# Shaping a minibinder against a TRM112-like protein

The target was multifunctional methyltransferase subunit TRM112-like protein from Neognathae: MKLLTHNLLCSNVRGLRPGGGFPLRIQASDVCVRPVPFNAAFVARLVPRLRWAALLEAAESLGHPSELPPEPAPDYEGDETFLRRVHHVLLEVEVLEGFLQCPDSGRQFPISRGIPNMLLSEEEA

The starting design was a 69-residue minibinder: QSEFLREAKIRLNFAQNFLKSKSSKKQVKQIMEVVIIFLEEIAENIEPSEIKEYEKLKNAAKEIQKKLQ

The predicted pose of the binder on its target:
Amino acid sequence: MKLLTHNLLCSNVRGLRPGGGFPLRIQASDVCVRPVPFNAAFVARLVPRLRWAALLEAAESLGHPSELPPEPAPDYEGDETFLRRVHHVLLEVEVLEGFLQCPDSGRQFPISRGIPNMLLSEEEA
Amino acid sequence: QSEFLREAKIRLNFAQNFLKSKSSKKQVKQIMEVVIIFLEEIAENIEPSEIKEYEKLKNAAKEIQKKLQ
């Protein structure tokens, strides 16, 4: 699981508080770093779609502190060092095995071979 | 390249599964914004061997977008 994917996923268990399914807690048992070709324009387009605080928290919890600022600067698109750091954290850090946990319900979702299983039973949804 | 196709497909599968549960259209919309960025990047650098899979993913994305209206 890339951290871009983590940033997009919520728990949809029935009966959560508003916003209570995000961010998912990461319980990683296997983490790797896999190179991805850098594209500054592509990364720059992703930045405004990110839940930024959740990204920084996730990266820190994996032992990959991002050296990213608390918020993107207004002129971040011209800052290649910033975009390369975002690229690394967002696309190159992968959780291969572990669990995602709903912070409200405690429901766990397994990660296997880099893919979270987010499926819920009919009674859980 | 083929990795971006794989990444787009993985996220499309999440969007499809969440849409079936009807649990959060907002979450599906957020996923689809990212999927479109991946598909546009693929289209700019597409190789002939990628065209069939790209068109499948593009069509799947259009179907999801219709259901979000």

The site combined helical target residues, including L4, L8, F42 and R49, with loops carrying L9, C10, N12 and the stretch from I115 to L120. The binder met it with two helices and their connecting loop. All structures and binding effects described here were computed, not measured. Each step was built on, and compared with, the baseline, meaning the best design up to that point.

## F4→H and Q27→L

These substitutions greatly reduced predicted engagement with the target. In the first helix, H4 only grazed target F42, against which phenylalanine had packed. In the second, L27 still lay against target C10 but could not replace glutamine's hydrogen bond to target N12. Either loss could have contributed, and the starting design remained the baseline.

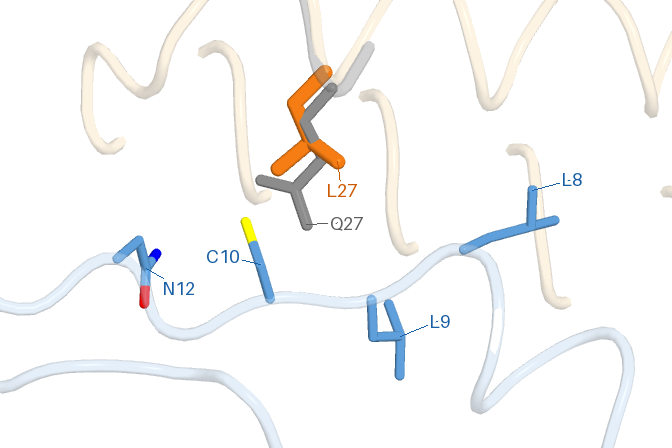
Q27→L near target L8, C10 and N12, with the old side chain gray, the new one orange and target residues blue. Throughout, dashed lines are the polar contacts of just the one model drawn; some don't hold up in repeat predictions, and the text doesn't count them.

## F18→Y and Q30→R

This pair was predicted to help binding. Y18, in the first helix, traded contact with target M118 for C10 and N12, and its added hydroxyl allowed a hydrogen bond to the C10 backbone.

In the second helix, Q30 had scarcely reached target L8 and R51. R30 packed against both and hydrogen-bonded to target N7 and the backbones of N7 and R49. Arginine's reach and hydrogen-bond donors plausibly outweighed the nearby positive charge of target R51, though the two substitutions were not tested separately. Both entered the baseline.

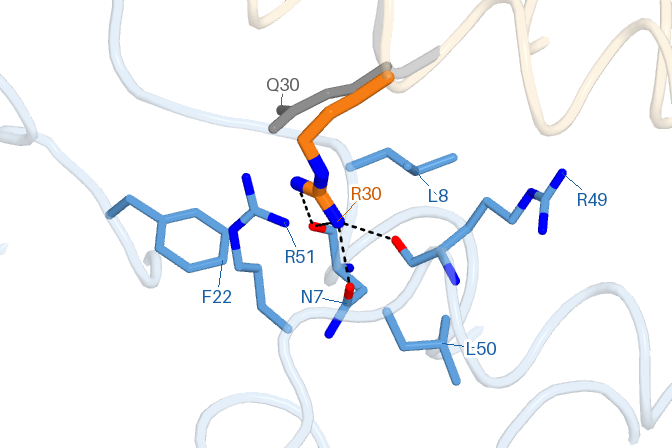
Q30→R among target N7, L8, R49 and R51.

## N17→H, Y18→D, S23→A and E33→F

The computed result was weaker binding. H17 gained contact with target M118 and F33 settled against target R49, while A23, in the loop, stayed marginal. However, the short D18 gave up tyrosine's contacts for a hydrogen bond to target N12, and binder R30 lost its hydrogen bonds. Those losses may have outweighed the gains, and the set was dropped.

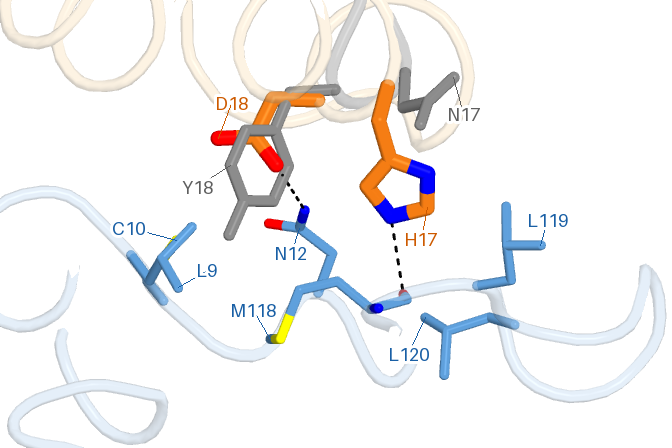
Y18→D and N17→H near target C10, N12, M118 and L119.

## Q27→A and I37→Y

Predicted engagement fell far below the baseline. The complex could not be placed reliably, so the new contacts were unknown. Binder Q27 had bonded to the target L8 backbone, which alanine's side chain cannot do. I37, in the second helix, had nestled among target F42, R45, L46 and R49, where tyrosine may have been too bulky. Neither was kept.

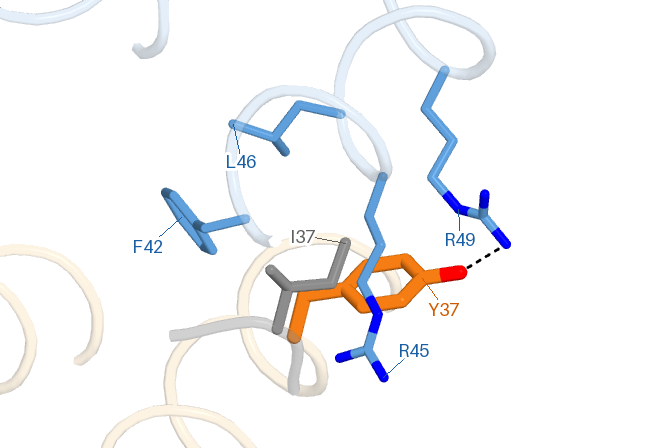
I37→Y beside target F42, R45, L46 and R49.

## S23→A and E41→Q

These substitutions made little predicted difference to binding. Like serine, A23 only brushed target N12. Q41, in the second helix, still packed against target F42 but lost the hydrogen bond to N39, suggesting that this bond was dispensable. The baseline stood.

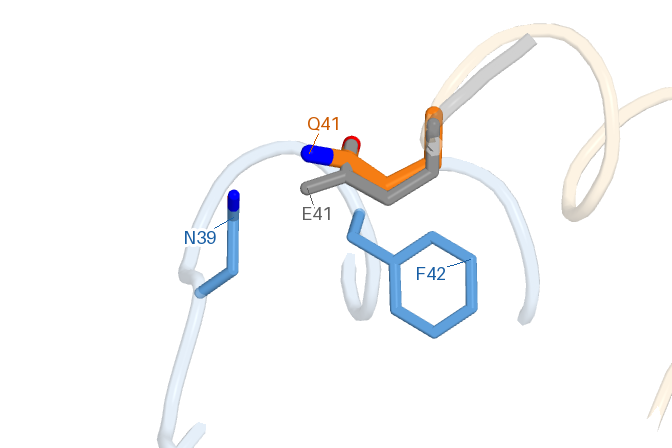
E41→Q beside target N39 and F42.

## F4→M, Y18→T, S23→R and E40→R

Computed binding was essentially unaltered. M4 preserved packing on target F42, but T18 lost nearly all of tyrosine's contacts, and R40 replaced a salt bridge to target R45 with packing between like charges. Meanwhile R23 reached the target's N12 backbone and R14, and binder Q27 bonded to N12. Gains around this target loop may have offset the losses. None of the substitutions went forward.

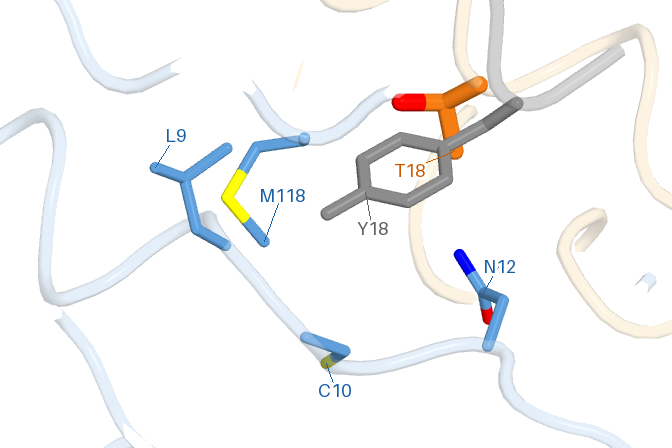
Y18→T near target L9, C10 and N12.

## N17→W and I31→L

The predicted effect was reduced engagement. W17 spread across target N12, M118, L119 and L120, where asparagine had only skimmed L119, and L31 packed more fully against target L8. The interface looked richer, so the contacts did not explain the decline. Both were discarded.

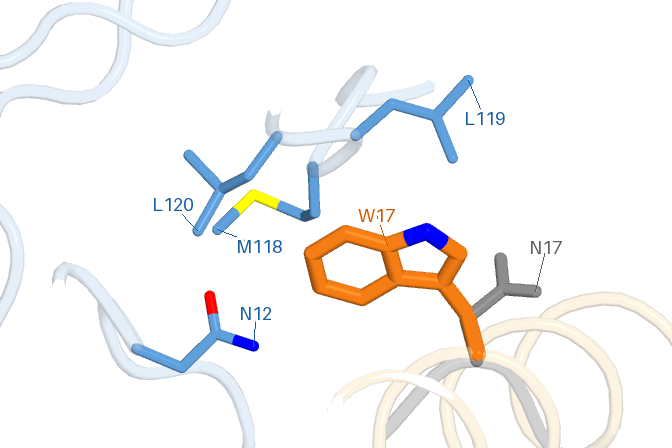
N17→W among target N12, M118, L119 and L120.

## R30→P and E41→A

This pair was predicted to hurt binding. P30 lost arginine's hydrogen bonds and retained only a faint contact with target L8; proline also tends to disrupt helices. A41 still met target F42 but no longer bonded to N39. Because that bond had already proved expendable, position 30 was the likelier cause. The baseline was retained.

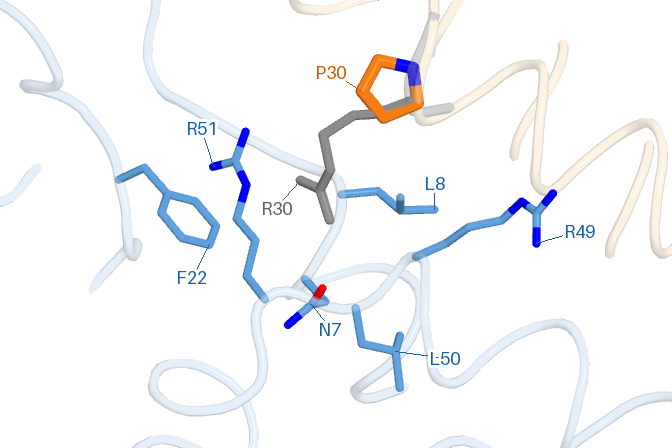
R30→P near target N7, L8, R49 and R51.

## Q27→F and E40→V

Computed binding was weaker. F27 packed against target C10 and F22 but lost the hydrogen bond to the L8 backbone. V40 gave up the salt bridge and hardly reached target R45. Hydrophobic side chains seemed a poor exchange for these polar contacts, although their individual costs were unresolved. Neither was adopted.

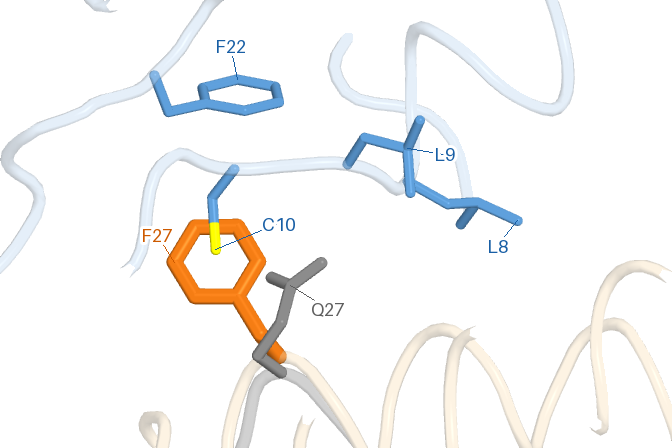
Q27→F beside target L8, C10 and F22.

## S23→E, E33→K, I37→V and E41→D

Predicted engagement dropped sharply. The shorter V37 and D41 kept their predecessors' target partners, E23 made no lasting contact, and K33 gained contact with target R49. Binder R30, however, lost its bonds to target N7 and its packing on L8. As with F33 earlier, a newcomer against target R49 may have displaced the arginine, though this alone need not explain so large a fall. The set was rejected.

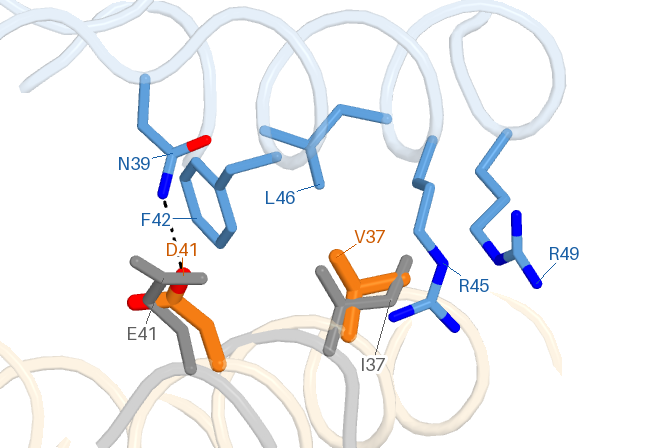
I37→V and E41→D near target N39, F42, R45 and L46.

## F4→P and E33→D

This pair left predicted binding about the same. D33 stayed on the fringe of target R49, and P4 lost contact with target F42. That tolerance suggested that the first step's decline owed more to Q27→L than to lost packing at position 4. The baseline did not change.

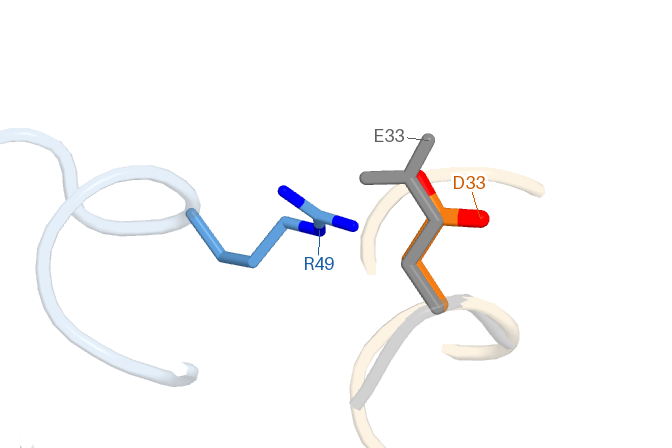
E33→D beside target R49.

## E7→I and R30→H

The computed result was much weaker binding. I7, in the first helix, still packed against target K2 but could not form glutamate's salt bridge. H30 only brushed target L8 and R49, apparently too short to reproduce arginine's hydrogen bonds. With polar anchors removed from both helices, either could have mattered. The pair was dropped.

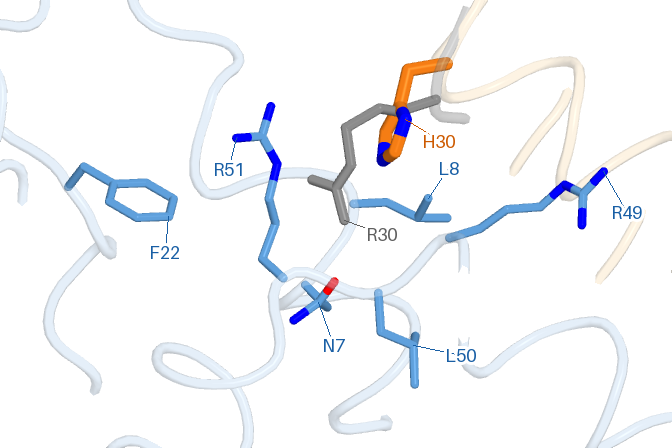
R30→H near target N7, L8, R49 and R51.

## F14→M and N17→Q

Predicted engagement was reduced. In the first helix, F14 had spanned target T5, L9, P116 and M118, whereas M14 reached only T5 and L9. Q17 added a hydrogen bond to the target M118 backbone, but this probably did not repay the loss of a broad ring bridging both parts of the site. Neither was retained.

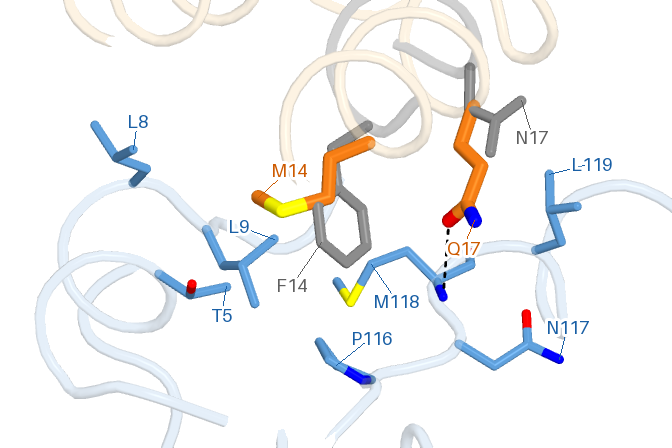
F14→M and N17→Q among target T5, L9, P116 and M118.

## N17→L, S21→Q, S23→A and E33→D

This set was predicted to help binding. L17 laid a hydrophobic side chain against target M118 and L119. Q21, late in the first helix, kept serine's hydrogen bond to target N12, while its greater length allowed a bond to the M118 backbone and packing on L120.

A23 and D33 remained peripheral, and each had appeared in a neutral step. The gain therefore probably came from position 17, position 21 or both. All four substitutions entered the baseline.

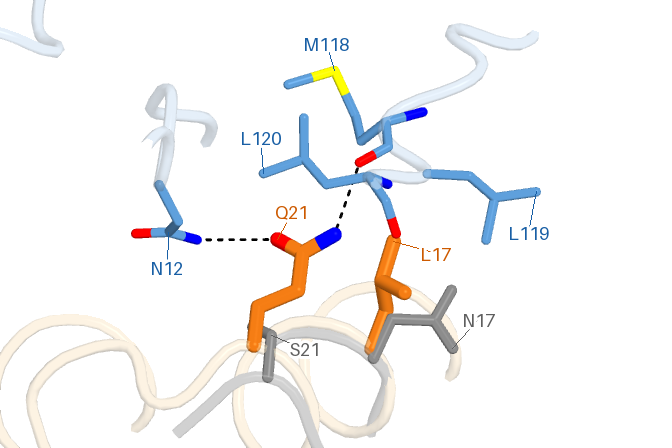
S21→Q and N17→L near target N12, M118, L119 and L120.

## E7→D, I10→H, A23→Q and E41→A

Computed binding was largely unaltered. D7 kept the salt bridge to target K2, H10 took over isoleucine's packing on target I115, and Q23 rested against target N12. A41 again lost the bond to target N39 without obvious cost. Conserving the charge and packing seemed sufficient, but the baseline stayed in place.

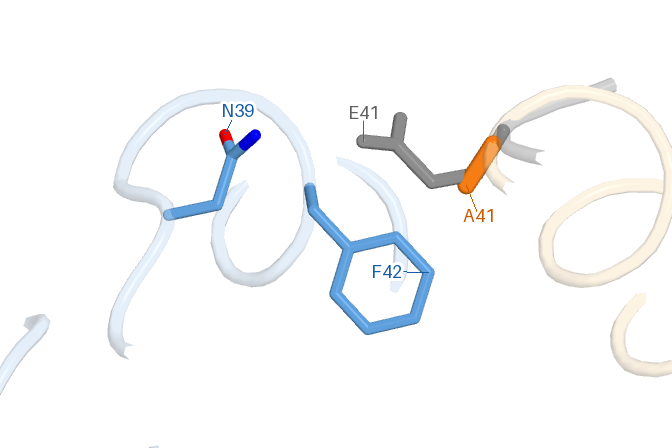
E41→A beside target N39 and F42.

## Y18→K, Q21→H, R30→Y and I37→M

The predicted effect was a large loss of engagement. K18 kept the bond to the target C10 backbone but lost packing on L9 and C10. H21 touched more of the target but surrendered the bonds to N12 and M118, while M37 covered isoleucine's site. Y30 preserved much of arginine's contact, yet not its bonds to target N7. The missing interactions were plausible causes, though none was isolated. The set was discarded.

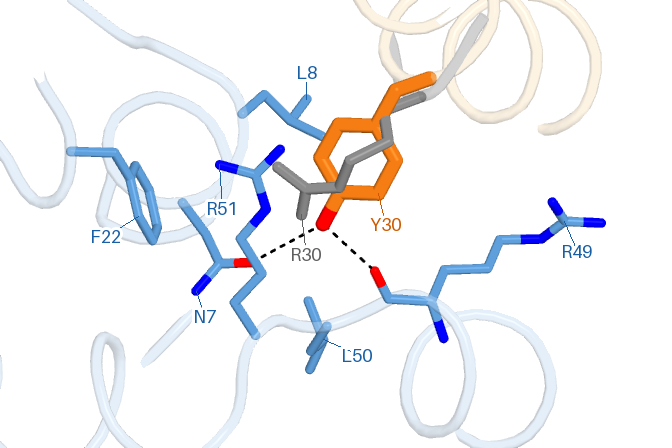
R30→Y among target N7, L8, R49 and R51.

## Y18→E, Q21→I, Q27→L and F38→Y

These substitutions were predicted to hurt binding badly. E18 had no persistent target contact, and I21 merely packed against target N12, without glutamine's hydrogen bonds. L27 still met target C10, and Y38 still met target L4 and F42. The clearest damage lay at positions 18 and 21, which probably loosened the first helix's hold on the target loops. Nothing was carried forward.

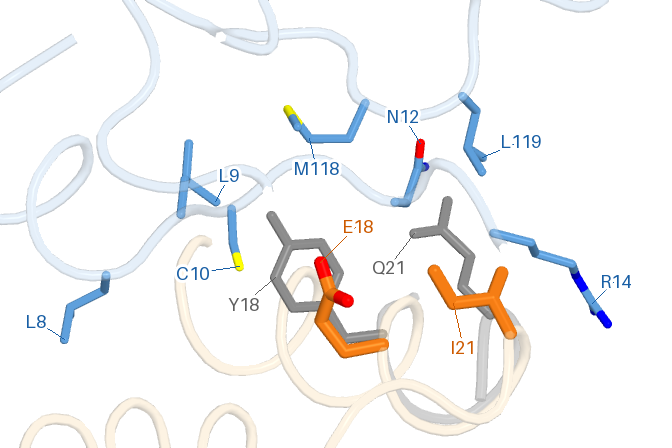
Q21→I and Y18→E near target L9, C10, N12 and M118.

## E41→K and I46→P

Computed binding was about the same. K41 lost the bond to target N39 but kept packing on F42, so even reversing the charge seemed tolerable. Binder position 46 lay in a loop and made no sustained target contact with either residue. The baseline was kept.

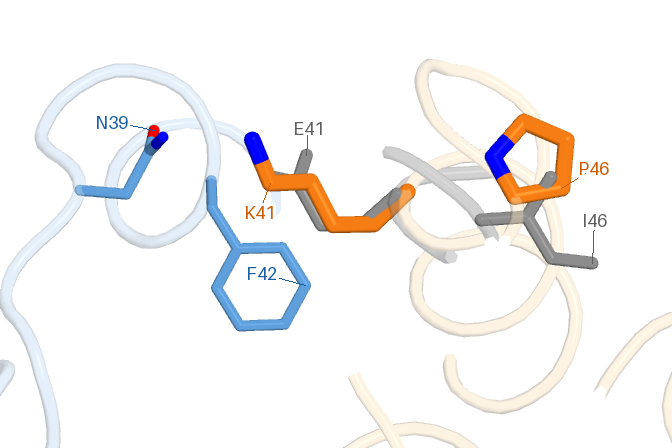
E41→K and I46→P, with target N39 and F42.

## E7→K, Y18→K, R30→Q and I31→T

Predicted engagement was far below the baseline. No dependable arrangement of the complex emerged, so any explanation rested on the old contacts. K7 put a positive charge where glutamate had paired with target K2, while K18 and Q30 removed side chains that had anchored both helices. T31 made a marginal contact with target L8 more polar. The set was rejected.

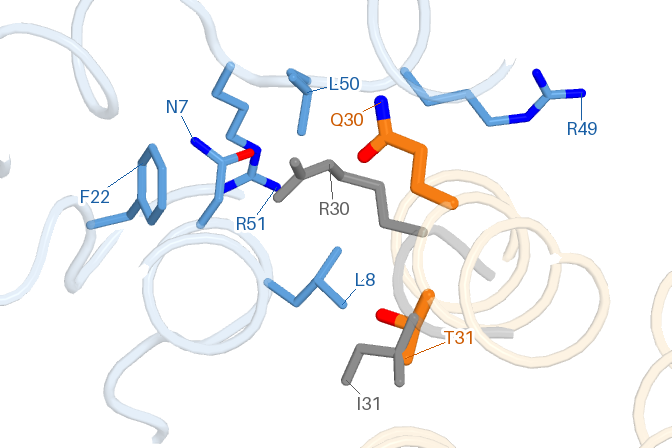
R30→Q and I31→T near target N7, L8, R49 and R51.

## The resulting design and the target's preferences

The best design overall carried N17→L, F18→Y, S21→Q, S23→A, Q30→R and E33→D: QSEFLREAKIRLNFAQLYLKQKASKKQVKRIMDVVIIFLEEIAENIEPSEIKEYEKLKNAAKEIQKKLQ

Its modelled interface was confident, and it was predicted to bind better than the starting design.

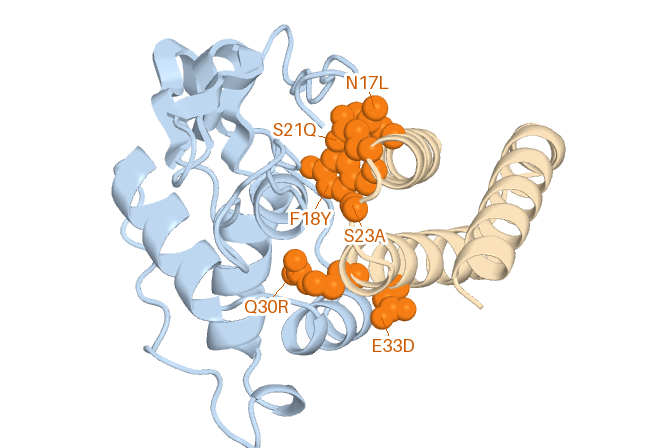
The whole final complex, with the target pale blue, the binder pale orange and side chains that differ from the start as orange spheres.

The predictions favored a hydrophobic center edged with hydrogen bonds, though substitutions always came in groups and individual assignments remained inferences. On the binder, F14 supplied a ring spanning target L9 and M118, with L17 packing alongside. V34, I37 and F38 covered the patch formed by target L4, L8, F42 and L46, while R11, never varied, bonded to target T5.

Around that center, the predictions favored arginine at binder position 30 to reach target N7 and the R49 backbone, and glutamine at 21 to bridge target N12 and M118. They also favored glutamine at 27 beside target C10 and an acid at 7 facing target K2. Tyrosine suited position 18, though its loss was once tolerated. Binder positions 23 and 41 were comparatively permissive, and packing at 4 was dispensable.

Predicted binding fell whenever a step replaced binder R30, made position 27 hydrophobic, removed the acid at 7, changed I37 or put a long or bulky newcomer at 33. The predictions favored avoiding those changes, and gave no reason to trade a well-placed hydrogen bond for extra contact alone.